# Binding a pyridoxamine 5'-phosphate oxidase family protein

How can a small protein grip a loop-rich surface that mixes charges with oily side chains? This site, on a pyridoxamine 5'-phosphate oxidase family protein from a Dehalococcoidia bacterium, presents acids, bases, aromatic rings and exposed backbone. Covering polar groups costs them their water, so a binder must offer something in return.

Target sequence: MESNSQRDRPHMPEGYGVGDPQYGFEPVEWTWVVEQMSEARSYWIATNRADGPPHVVPVWGLWLNDQFHFFSDPDSLKDRNIRRDPRTVVHLESGDHVVILEGQMLFHRATAEIVSAYESKYGISFGGELEEVYTLEMSKVIAWTESDFPKTATRWQF

Starting binder, an 83-residue miniprotein: MSESERIIEEALEFVRRPGYAVRRFPLPGNRIIQVIRNDDGTATLILLRVRGDEERPIITATVPASDERQVAEVLRAHINFGR

The two are predicted to dock like this:
């Protein structure tokens, strides 16, 4: 994933210090993004309602092979929203250790690897109803640590 | 108190008691959370889908009943699954 991306600075208004030589640039490493995404147990997902307002809910999810995966209830609003418009944002709960993923959800048959890793992560068993999974095809990732925002604000574009 | 918070609190009170028992919590969208208090000190937390006359498990977890953080985590995920 990292080898197929361009890392740079996110766009911010002047005064936040991003791009200011006095603070420098100490980017967040991709390995840190992997750690944060792997350690989290709940994630926020934003989907697009038909009438415009966002729909934002917490989900369980799996970080595997540099991709985010989650299982959706086919009867849920988020699932209807994604089926109409696959553009989504997924982000961590924290405002201090920030990772924001932007992209489009791909709906596909879950592999045994994804199912097994998800079941292991949460200590659950699927009943056989859920055979498909969403995988986020990321176009952009933004990450930073709030304690060192001017130096750490980092963007990957894919 | 939200309905989700009520369900979680009632389920936690239920699993604290001794002995085998089963309790069910209806959810919107033809879903049920079934909580089984097992004799071995575990709780089984099942998210069920109702289709006509059938109830089918979507997700099942068995966790120590004494691990109330984990019990609550699973219940929150079951509730949120349909949102």
């Amino acid at each position: 994933m990292e080898s197929n991306s361009q890392r740079d600075r996110p766009h911010m208004p002047e005064g936040y210090g991003v791009g200011d030589p006095q603070y420098g640039f100490e980017p967040v490493e991709w390995t840190w993004v992997v750690e944060q995404m792997s350690e989290a147990r709940s994630y926020w997902i934003a989907t697009n309602r038909a009438d415009g307002p966002p729909h934002v809910v917490p989900v369980w999810g799996l970080w595997l092979n540099d991709q985010f995966h989650f299982f959706s209830d086919p009867d849920s609003l988020k699932d209807r929203n994604i089926r109409r418009d696959p553009r989504t944002v997924v982000h961590l709960e924290s405002g201090d250790h920030v990772v924001i993923l932007e992209g489009q959800m791909l709906f596909h048959r879950a592999t045994a690897e994804i199912v097994s890793a998800y079941e292991s992560k949460y200590g659950i068993s699927f009943g056989g109803e859920l055979e498909e999974v969403y995988t986020l095809e990321m176009s952009k990732v933004i990450a930073w640590t709030e304690s060192d925002f001017p130096k750490t604000a980092t963007r990957w574009q894919f | 108190m939200s309905e989700s918070e009520r369900i979680i609190e009632e389920a936690l009170e239920f699993v604290r008691r001794p002995g085998y028992a089963v309790r069910r919590f209806p959810l919107p969208g033809n879903r049920i959370i079934q909580v089984i208090r097992n004799d071995d000190g575990t709780a089984t937390l099942i998210l069920l889908r109702v289709r006509g006359d059938e109830e089918r498990p979507i997700i099942t977890a068995t966790v120590p009943a004494s691990d109330e953080r984990q019990v609550a985590e699973v219940l929150r995920a079951h509730i949120n699954f349909g949102r």

All structures and binding effects here are computed, not measured, and may be mistaken. Each variant is compared with the baseline, the best design so far, and its replacements are kept only where stated. Replaced residues always belong to the binder.

## Variant 1

Problem: Phe81, in helix 2, packs against the target's Ser72, Asp73 and Leu130, and its backbone hydrogen-bonds to Lys78. Would histidine in place of Phe81 make the binder better?

Solution: Probably not; it looks far worse, with no reliable pose. A polar ring may suit Leu130 poorly.

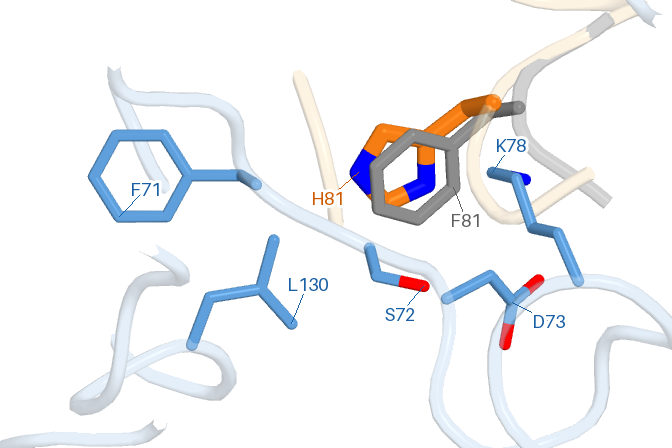
Histidine in place of Phe81, overlaid on the earlier pose near Asp73 and Leu130, with old side chains gray, new ones orange and target residues blue. Only one of the repeated predictions is pictured each time, with dashes for its possible hydrogen bonds; some don't hold up in repeat predictions, and the text doesn't count them.

## Variant 2

Problem: Arg51 (strand 3) forms a salt bridge with target Asp75. In helix 2, Glu73 pairs with target Arg41, and both Glu73 and Ala77 touch target Trp60. Describe the change in predicted affinity with lysine in place of Arg51, tyrosine in place of Glu73 and phenylalanine in place of Ala77.

Solution: Predicted affinity falls. Both rings pack on Trp60, and the tyrosine hydrogen-bonds to target Arg41, Ser42 and Trp60, but Lys51 finds no steady partner. The lost salt bridges may outweigh these gains.

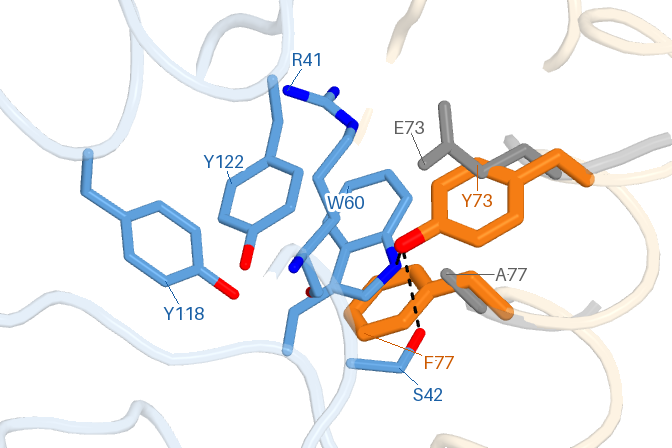
Tyrosine at 73 and phenylalanine at 77, near target Arg41, Ser42 and Trp60.

## Variant 3

Problem: Glu73 lies against the target's Arg41 and Trp60. Is the binder predicted to bind better with threonine in place of Glu73?

Solution: No, far worse, and its placement becomes uncertain. Short, neutral threonine probably replaces neither glutamate's reach nor its charge.

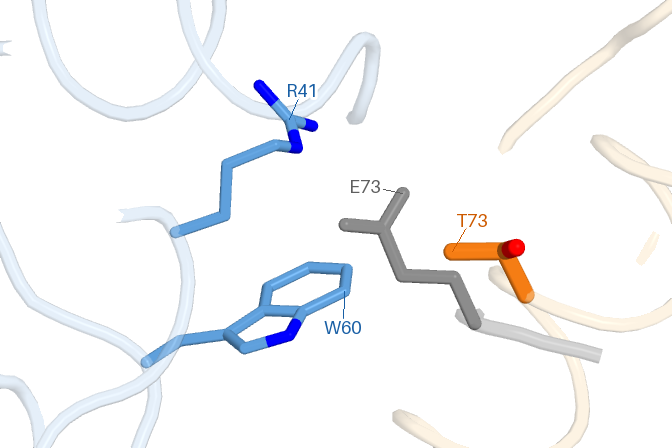
Threonine in place of Glu73, with target Arg41 and Trp60.

## Variant 4

Problem: Phe81 rests against target Leu130. Would predicted binding be better or worse with leucine in place of Phe81?

Solution: Worse, apparently. Leucine keeps the packing partners and adds a backbone hydrogen bond to target Asp73, but binder Arg51 loses its salt bridge. Leucine may fill this space less well than a flat ring.

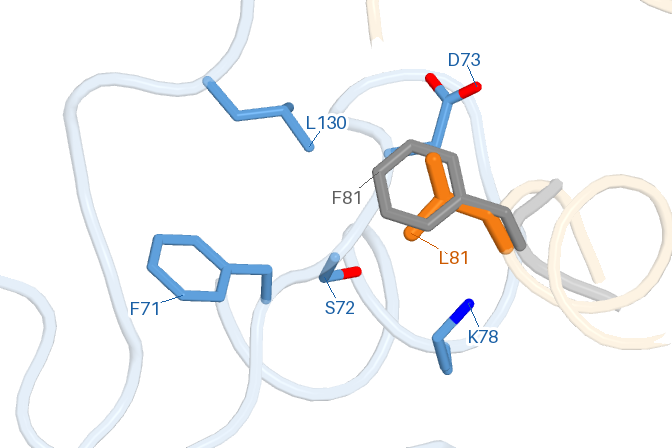
Leucine in place of Phe81, near target Phe71, Asp73 and Leu130.

## Variant 5

Problem: Phe81 covers parts of the target's Ser72, Asp73 and Leu130. Would glutamine in place of Phe81 improve the binder?

Solution: Probably not; it looks far worse and has no dependable pose. As with histidine, polarity seems unwelcome here.

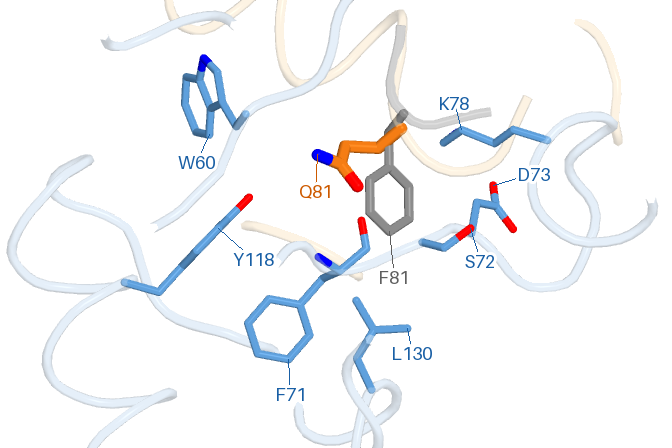
Glutamine in place of Phe81, overlaid on the earlier pose near target Ser72 and Leu130.

## Variant 6

Problem: Arg49, on strand 3, forms salt bridges with the target's Asp73, Asp75 and Glu129. How does predicted affinity change with glutamate in place of Arg49?

Solution: It falls sharply, and no convincing complex emerges. The acidic cluster presumably repels another negative charge.

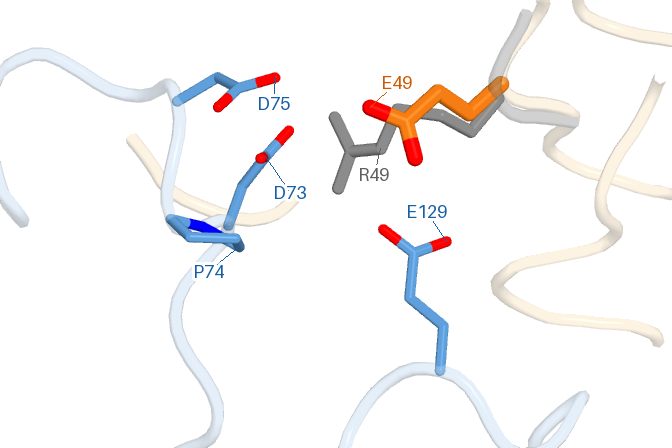
Glutamate in place of Arg49, overlaid on the earlier pose near target Asp73, Asp75 and Glu129.

## Variant 7

Problem: Arg51 pairs with target Asp75, Ile59 (strand 4) packs on target Ile124 and Phe126, and Phe81 meets target Leu130. Is binding predicted to improve with leucine in place of both Arg51 and Ile59, and tyrosine in place of Phe81?

Solution: No, it is far worse, with no settled pose. The lost charge, altered branching and added hydroxyl could each contribute.

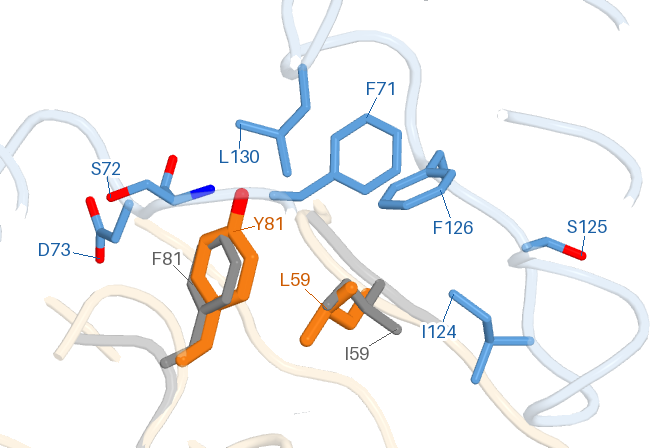
Tyrosine at 81 and leucine at 59, overlaid on the earlier pose near target Ile124, Phe126 and Leu130.

## Variant 8

Problem: Ala77, in helix 2, packs against target Trp60. Would the binder be expected to bind better or worse with glycine in place of Ala77?

Solution: Far better, and this becomes the baseline. Glycine only grazes Trp60. Removing the methyl group may let the helix settle more comfortably, though the contacts alone do not explain the gain.

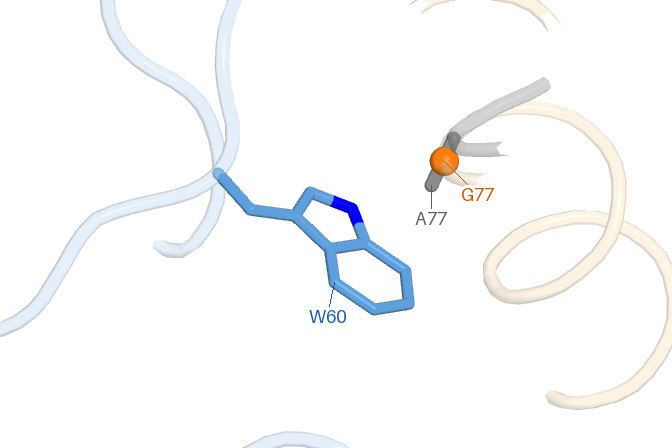
Glycine in place of Ala77, beside target Trp60.

## Variant 9

Problem: On strand 4, Ile58 and Thr60 make backbone hydrogen bonds to the target's Gly127 and Ser125. Ile58 also touches target Leu130, and Ile59 target Ile124 and Phe126. Would arginine in place of Ile58, tryptophan in place of Ile59 and tyrosine in place of Thr60 help?

Solution: Probably not; the variant looks far worse. The backbone bonds survive, the arginine pairs with target Glu131, and the tryptophan reaches target Trp60. However, Arg49 loses target Glu129, and positions 58 and 81 lose Leu130. The added bulk may displace these contacts.

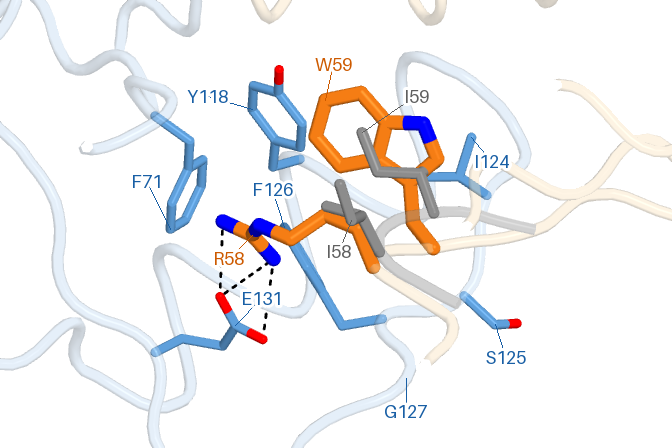
Arginine at 58 and tryptophan at 59, near target Ile124, Phe126 and Glu131.

## Variant 10

Problem: Glu9, in helix 1, has no steady target contact. Describe the change in predicted affinity with arginine in place of Glu9.

Solution: Predicted affinity holds steady. Arginine finds no partner either, which probably explains the indifference.

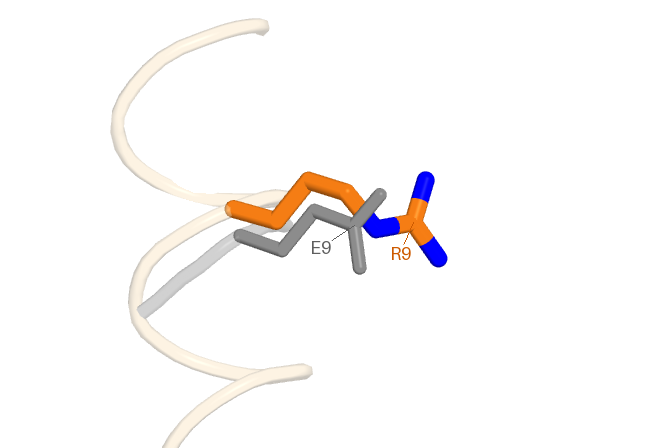
Arginine in place of Glu9, with no target residue close enough to draw.

## Variant 11

Problem: On strand 4, Thr60 bonds to target Ser125 through its backbone and Ala61 packs on target Ile124. Asn80 (helix 2) brushes target Pro58 and Lys78. Is predicted binding better with glutamine in place of Thr60, phenylalanine in place of Ala61 and isoleucine in place of Asn80?

Solution: No, far worse, without a credible pose. Crowding at 61 is plausible, but no replacement is tested alone.

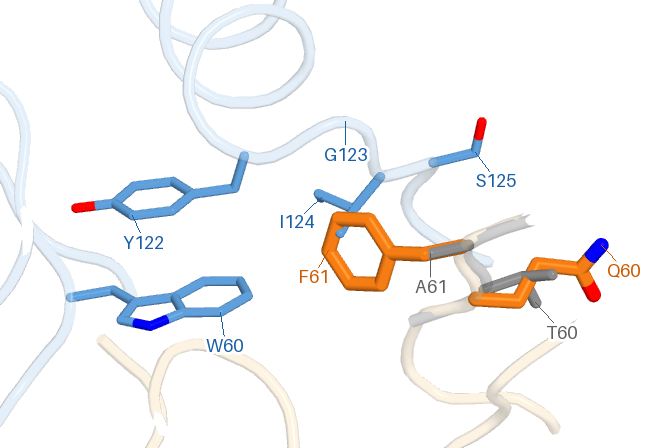
Glutamine at 60 and phenylalanine at 61, overlaid on the earlier pose near target Ile124 and Ser125.

## Variant 12

Problem: Ser4 (helix 1) has no steady target contact, Thr60 bonds to target Ser125, and Gln70 (helix 2) skims target Tyr122. Would predicted binding be better or worse with aspartate in place of Ser4, isoleucine in place of Thr60 and arginine in place of Gln70?

Solution: Better, and all three enter the baseline. Asp4 has no steady partner, Ile60 keeps the backbone bond, and Arg70 hydrogen-bonds to Tyr122's backbone despite the like charge of target Arg41 nearby. Binder Asn80 now packs on target Pro58. The added contacts may help, but credit cannot be divided.

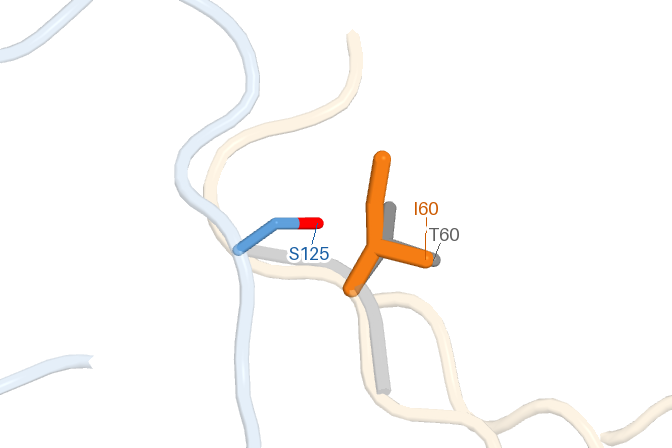
Isoleucine in place of Thr60, beside target Ser125.

## Variant 13

Problem: Arg49 engages the target's acidic cluster, while Arg56 and Pro57 (strand 4) lightly touch target Glu129. Would glutamine in place of Arg49, methionine in place of Arg56 and phenylalanine in place of Pro57 improve the binder?

Solution: Probably not; it looks far worse and cannot be placed reliably. Losing positive charge beside the acids is a likely contributor.

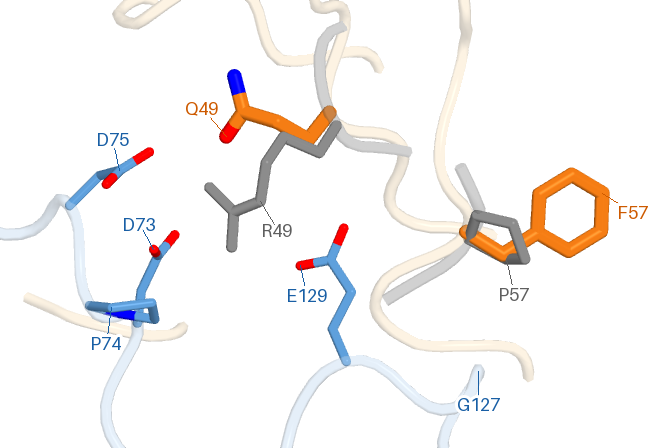
Phenylalanine at 57 and glutamine at 49, overlaid on the earlier pose near target Asp73, Asp75 and Glu129.

## Variant 14

Problem: Phe81 now packs on target Phe71 as well as Ser72, Asp73 and Leu130. What happens to predicted affinity with isoleucine in place of Phe81?

Solution: It falls. Isoleucine trades packing on Asp73 for a backbone hydrogen bond, while binder Arg51 and Arg56 gain salt bridges to target Glu129. Like leucine, it seems an incomplete substitute for the ring.

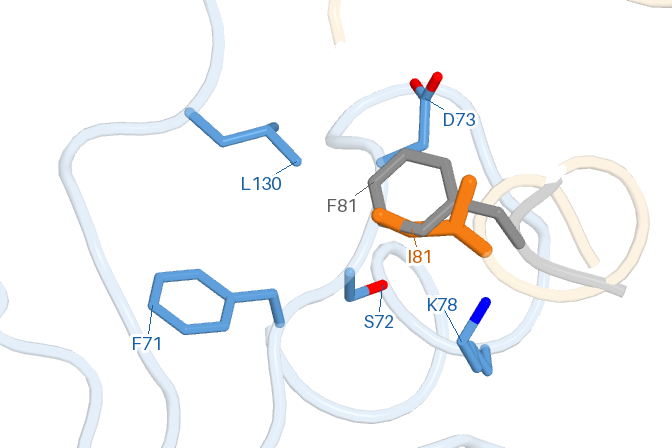
Isoleucine in place of Phe81, near target Phe71, Ser72 and Leu130.

## Variant 15

Problem: Asn80 rests on target Pro58. Is the binder predicted to bind better with tryptophan in place of Asn80?

Solution: No, about the same. Tryptophan spreads across the target's Ser42, Pro58, Val59 and Trp60, and its backbone bonds to Lys78. The contacts do not reveal why this brings no benefit.

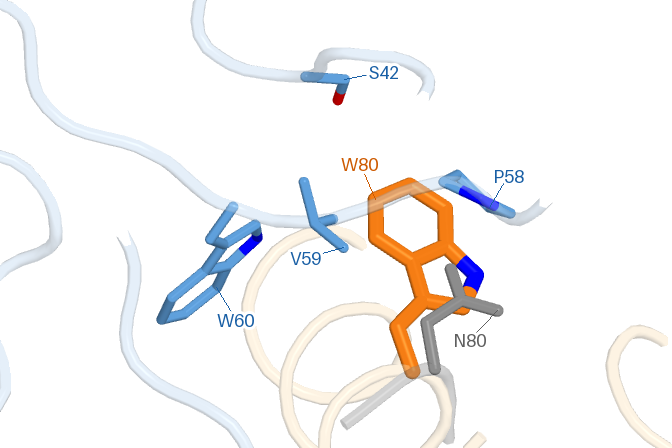
Tryptophan in place of Asn80, with target Ser42, Pro58, Val59 and Trp60.

## Variant 16

Problem: Ile59 and Ala61 pack on target Ile124, and Phe81 on target Phe71 and Leu130. Would predicted binding be better or worse with threonine in place of Ile59, glutamate in place of Ala61 and tyrosine in place of Phe81?

Solution: Far worse, apparently, with no trustworthy pose. Each replacement brings polarity to an oily contact, so any may be responsible.

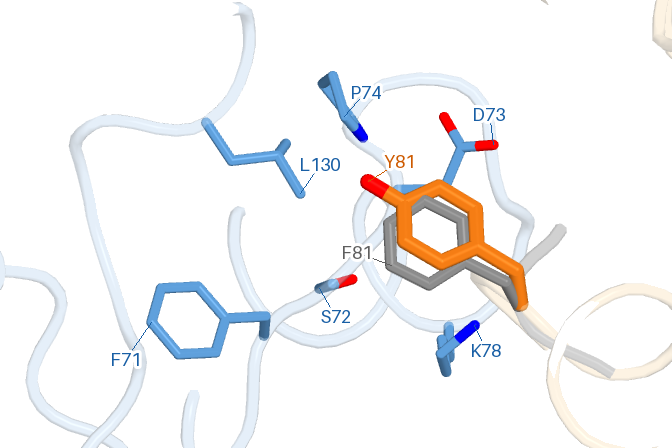
Tyrosine in place of Phe81, overlaid on the earlier pose near target Phe71 and Leu130.

## Variant 17

Problem: Gly82, in the closing loop, grazes the target's Asp73, Ser76 and Lys78. Would threonine in place of Gly82 make the binder better?

Solution: Probably not; it looks unchanged. Threonine touches just as lightly. Binder Arg31 and Arg56 gain salt bridges to target Asp75 and Glu129, while Arg49 loses target Asp73, shifts that may cancel.

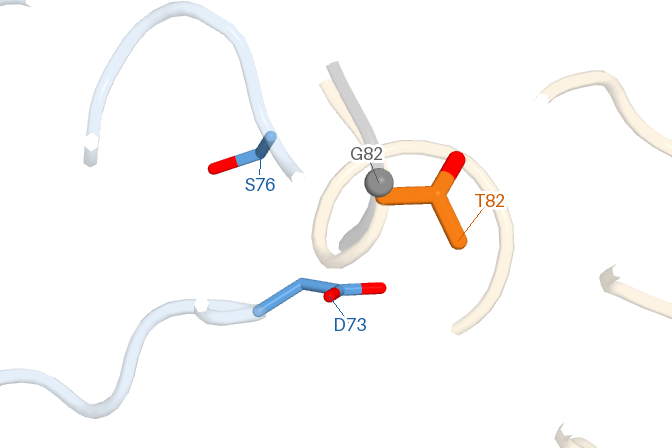
Threonine in place of Gly82, near target Asp73 and Ser76.

## Variant 18

Problem: Arg49 and Arg51 pair with the target's acids, and Glu73 with target Arg41. Describe the change in predicted affinity with glutamine in place of Arg49, methionine in place of Arg51 and leucine in place of Glu73.

Solution: It drops steeply, leaving the pose unresolved. Neutral side chains cannot make these salt bridges, which probably accounts for the loss.

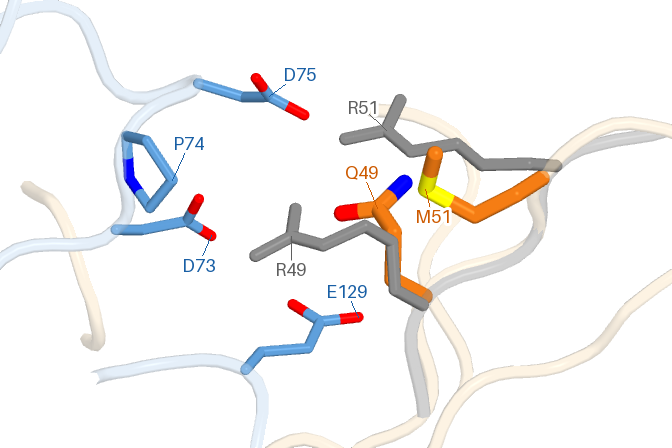
Glutamine at 49 and methionine at 51, overlaid on the earlier pose near target Asp73, Asp75 and Glu129.

## What this target wants

The best design is variant 12, carrying Asp4, Ile60, Arg70 and Gly77. It is predicted to bind far better than the start, with a confidently modelled interface.

Final binder: MSEDERIIEEALEFVRRPGYAVRRFPLPGNRIIQVIRNDDGTATLILLRVRGDEERPIIIATVPASDERRVAEVLRGHINFGR

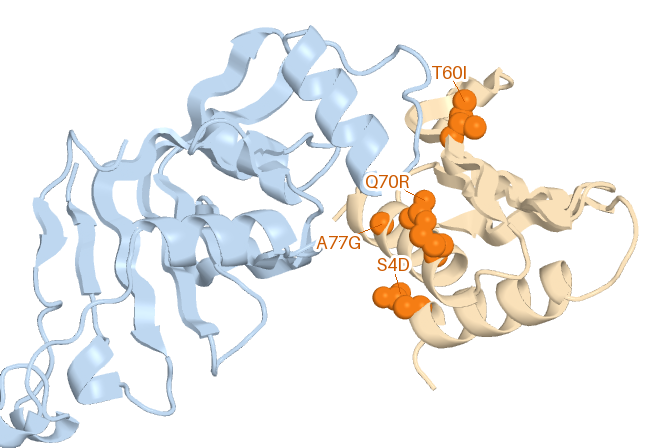
The whole final complex, with the target pale blue, the binder pale orange and side chains differing from the start as orange spheres.

The predictions favor arginine at binder position 49, facing the target's Asp73, Asp75 and Glu129, with Arg31 and Arg51 alongside, and glutamate at 73 opposite target Arg41. They prefer phenylalanine at 81, against target Phe71 and Leu130, and glycine at 77, beside target Trp60.

Strand 4 bonds backbone to backbone with target Ser125 and Gly127, while binder Ile58, Ile59 and Ala61 cover the neighboring oily residues. Ile60 and Arg70 are supported only as a group with Asp4.

The predictions disfavor removing the paired charges, putting polar or aliphatic residues at 81 and, on evidence from combined replacements only, adding bulk or polarity along strand 4. Extra contacts alone need not improve predicted binding.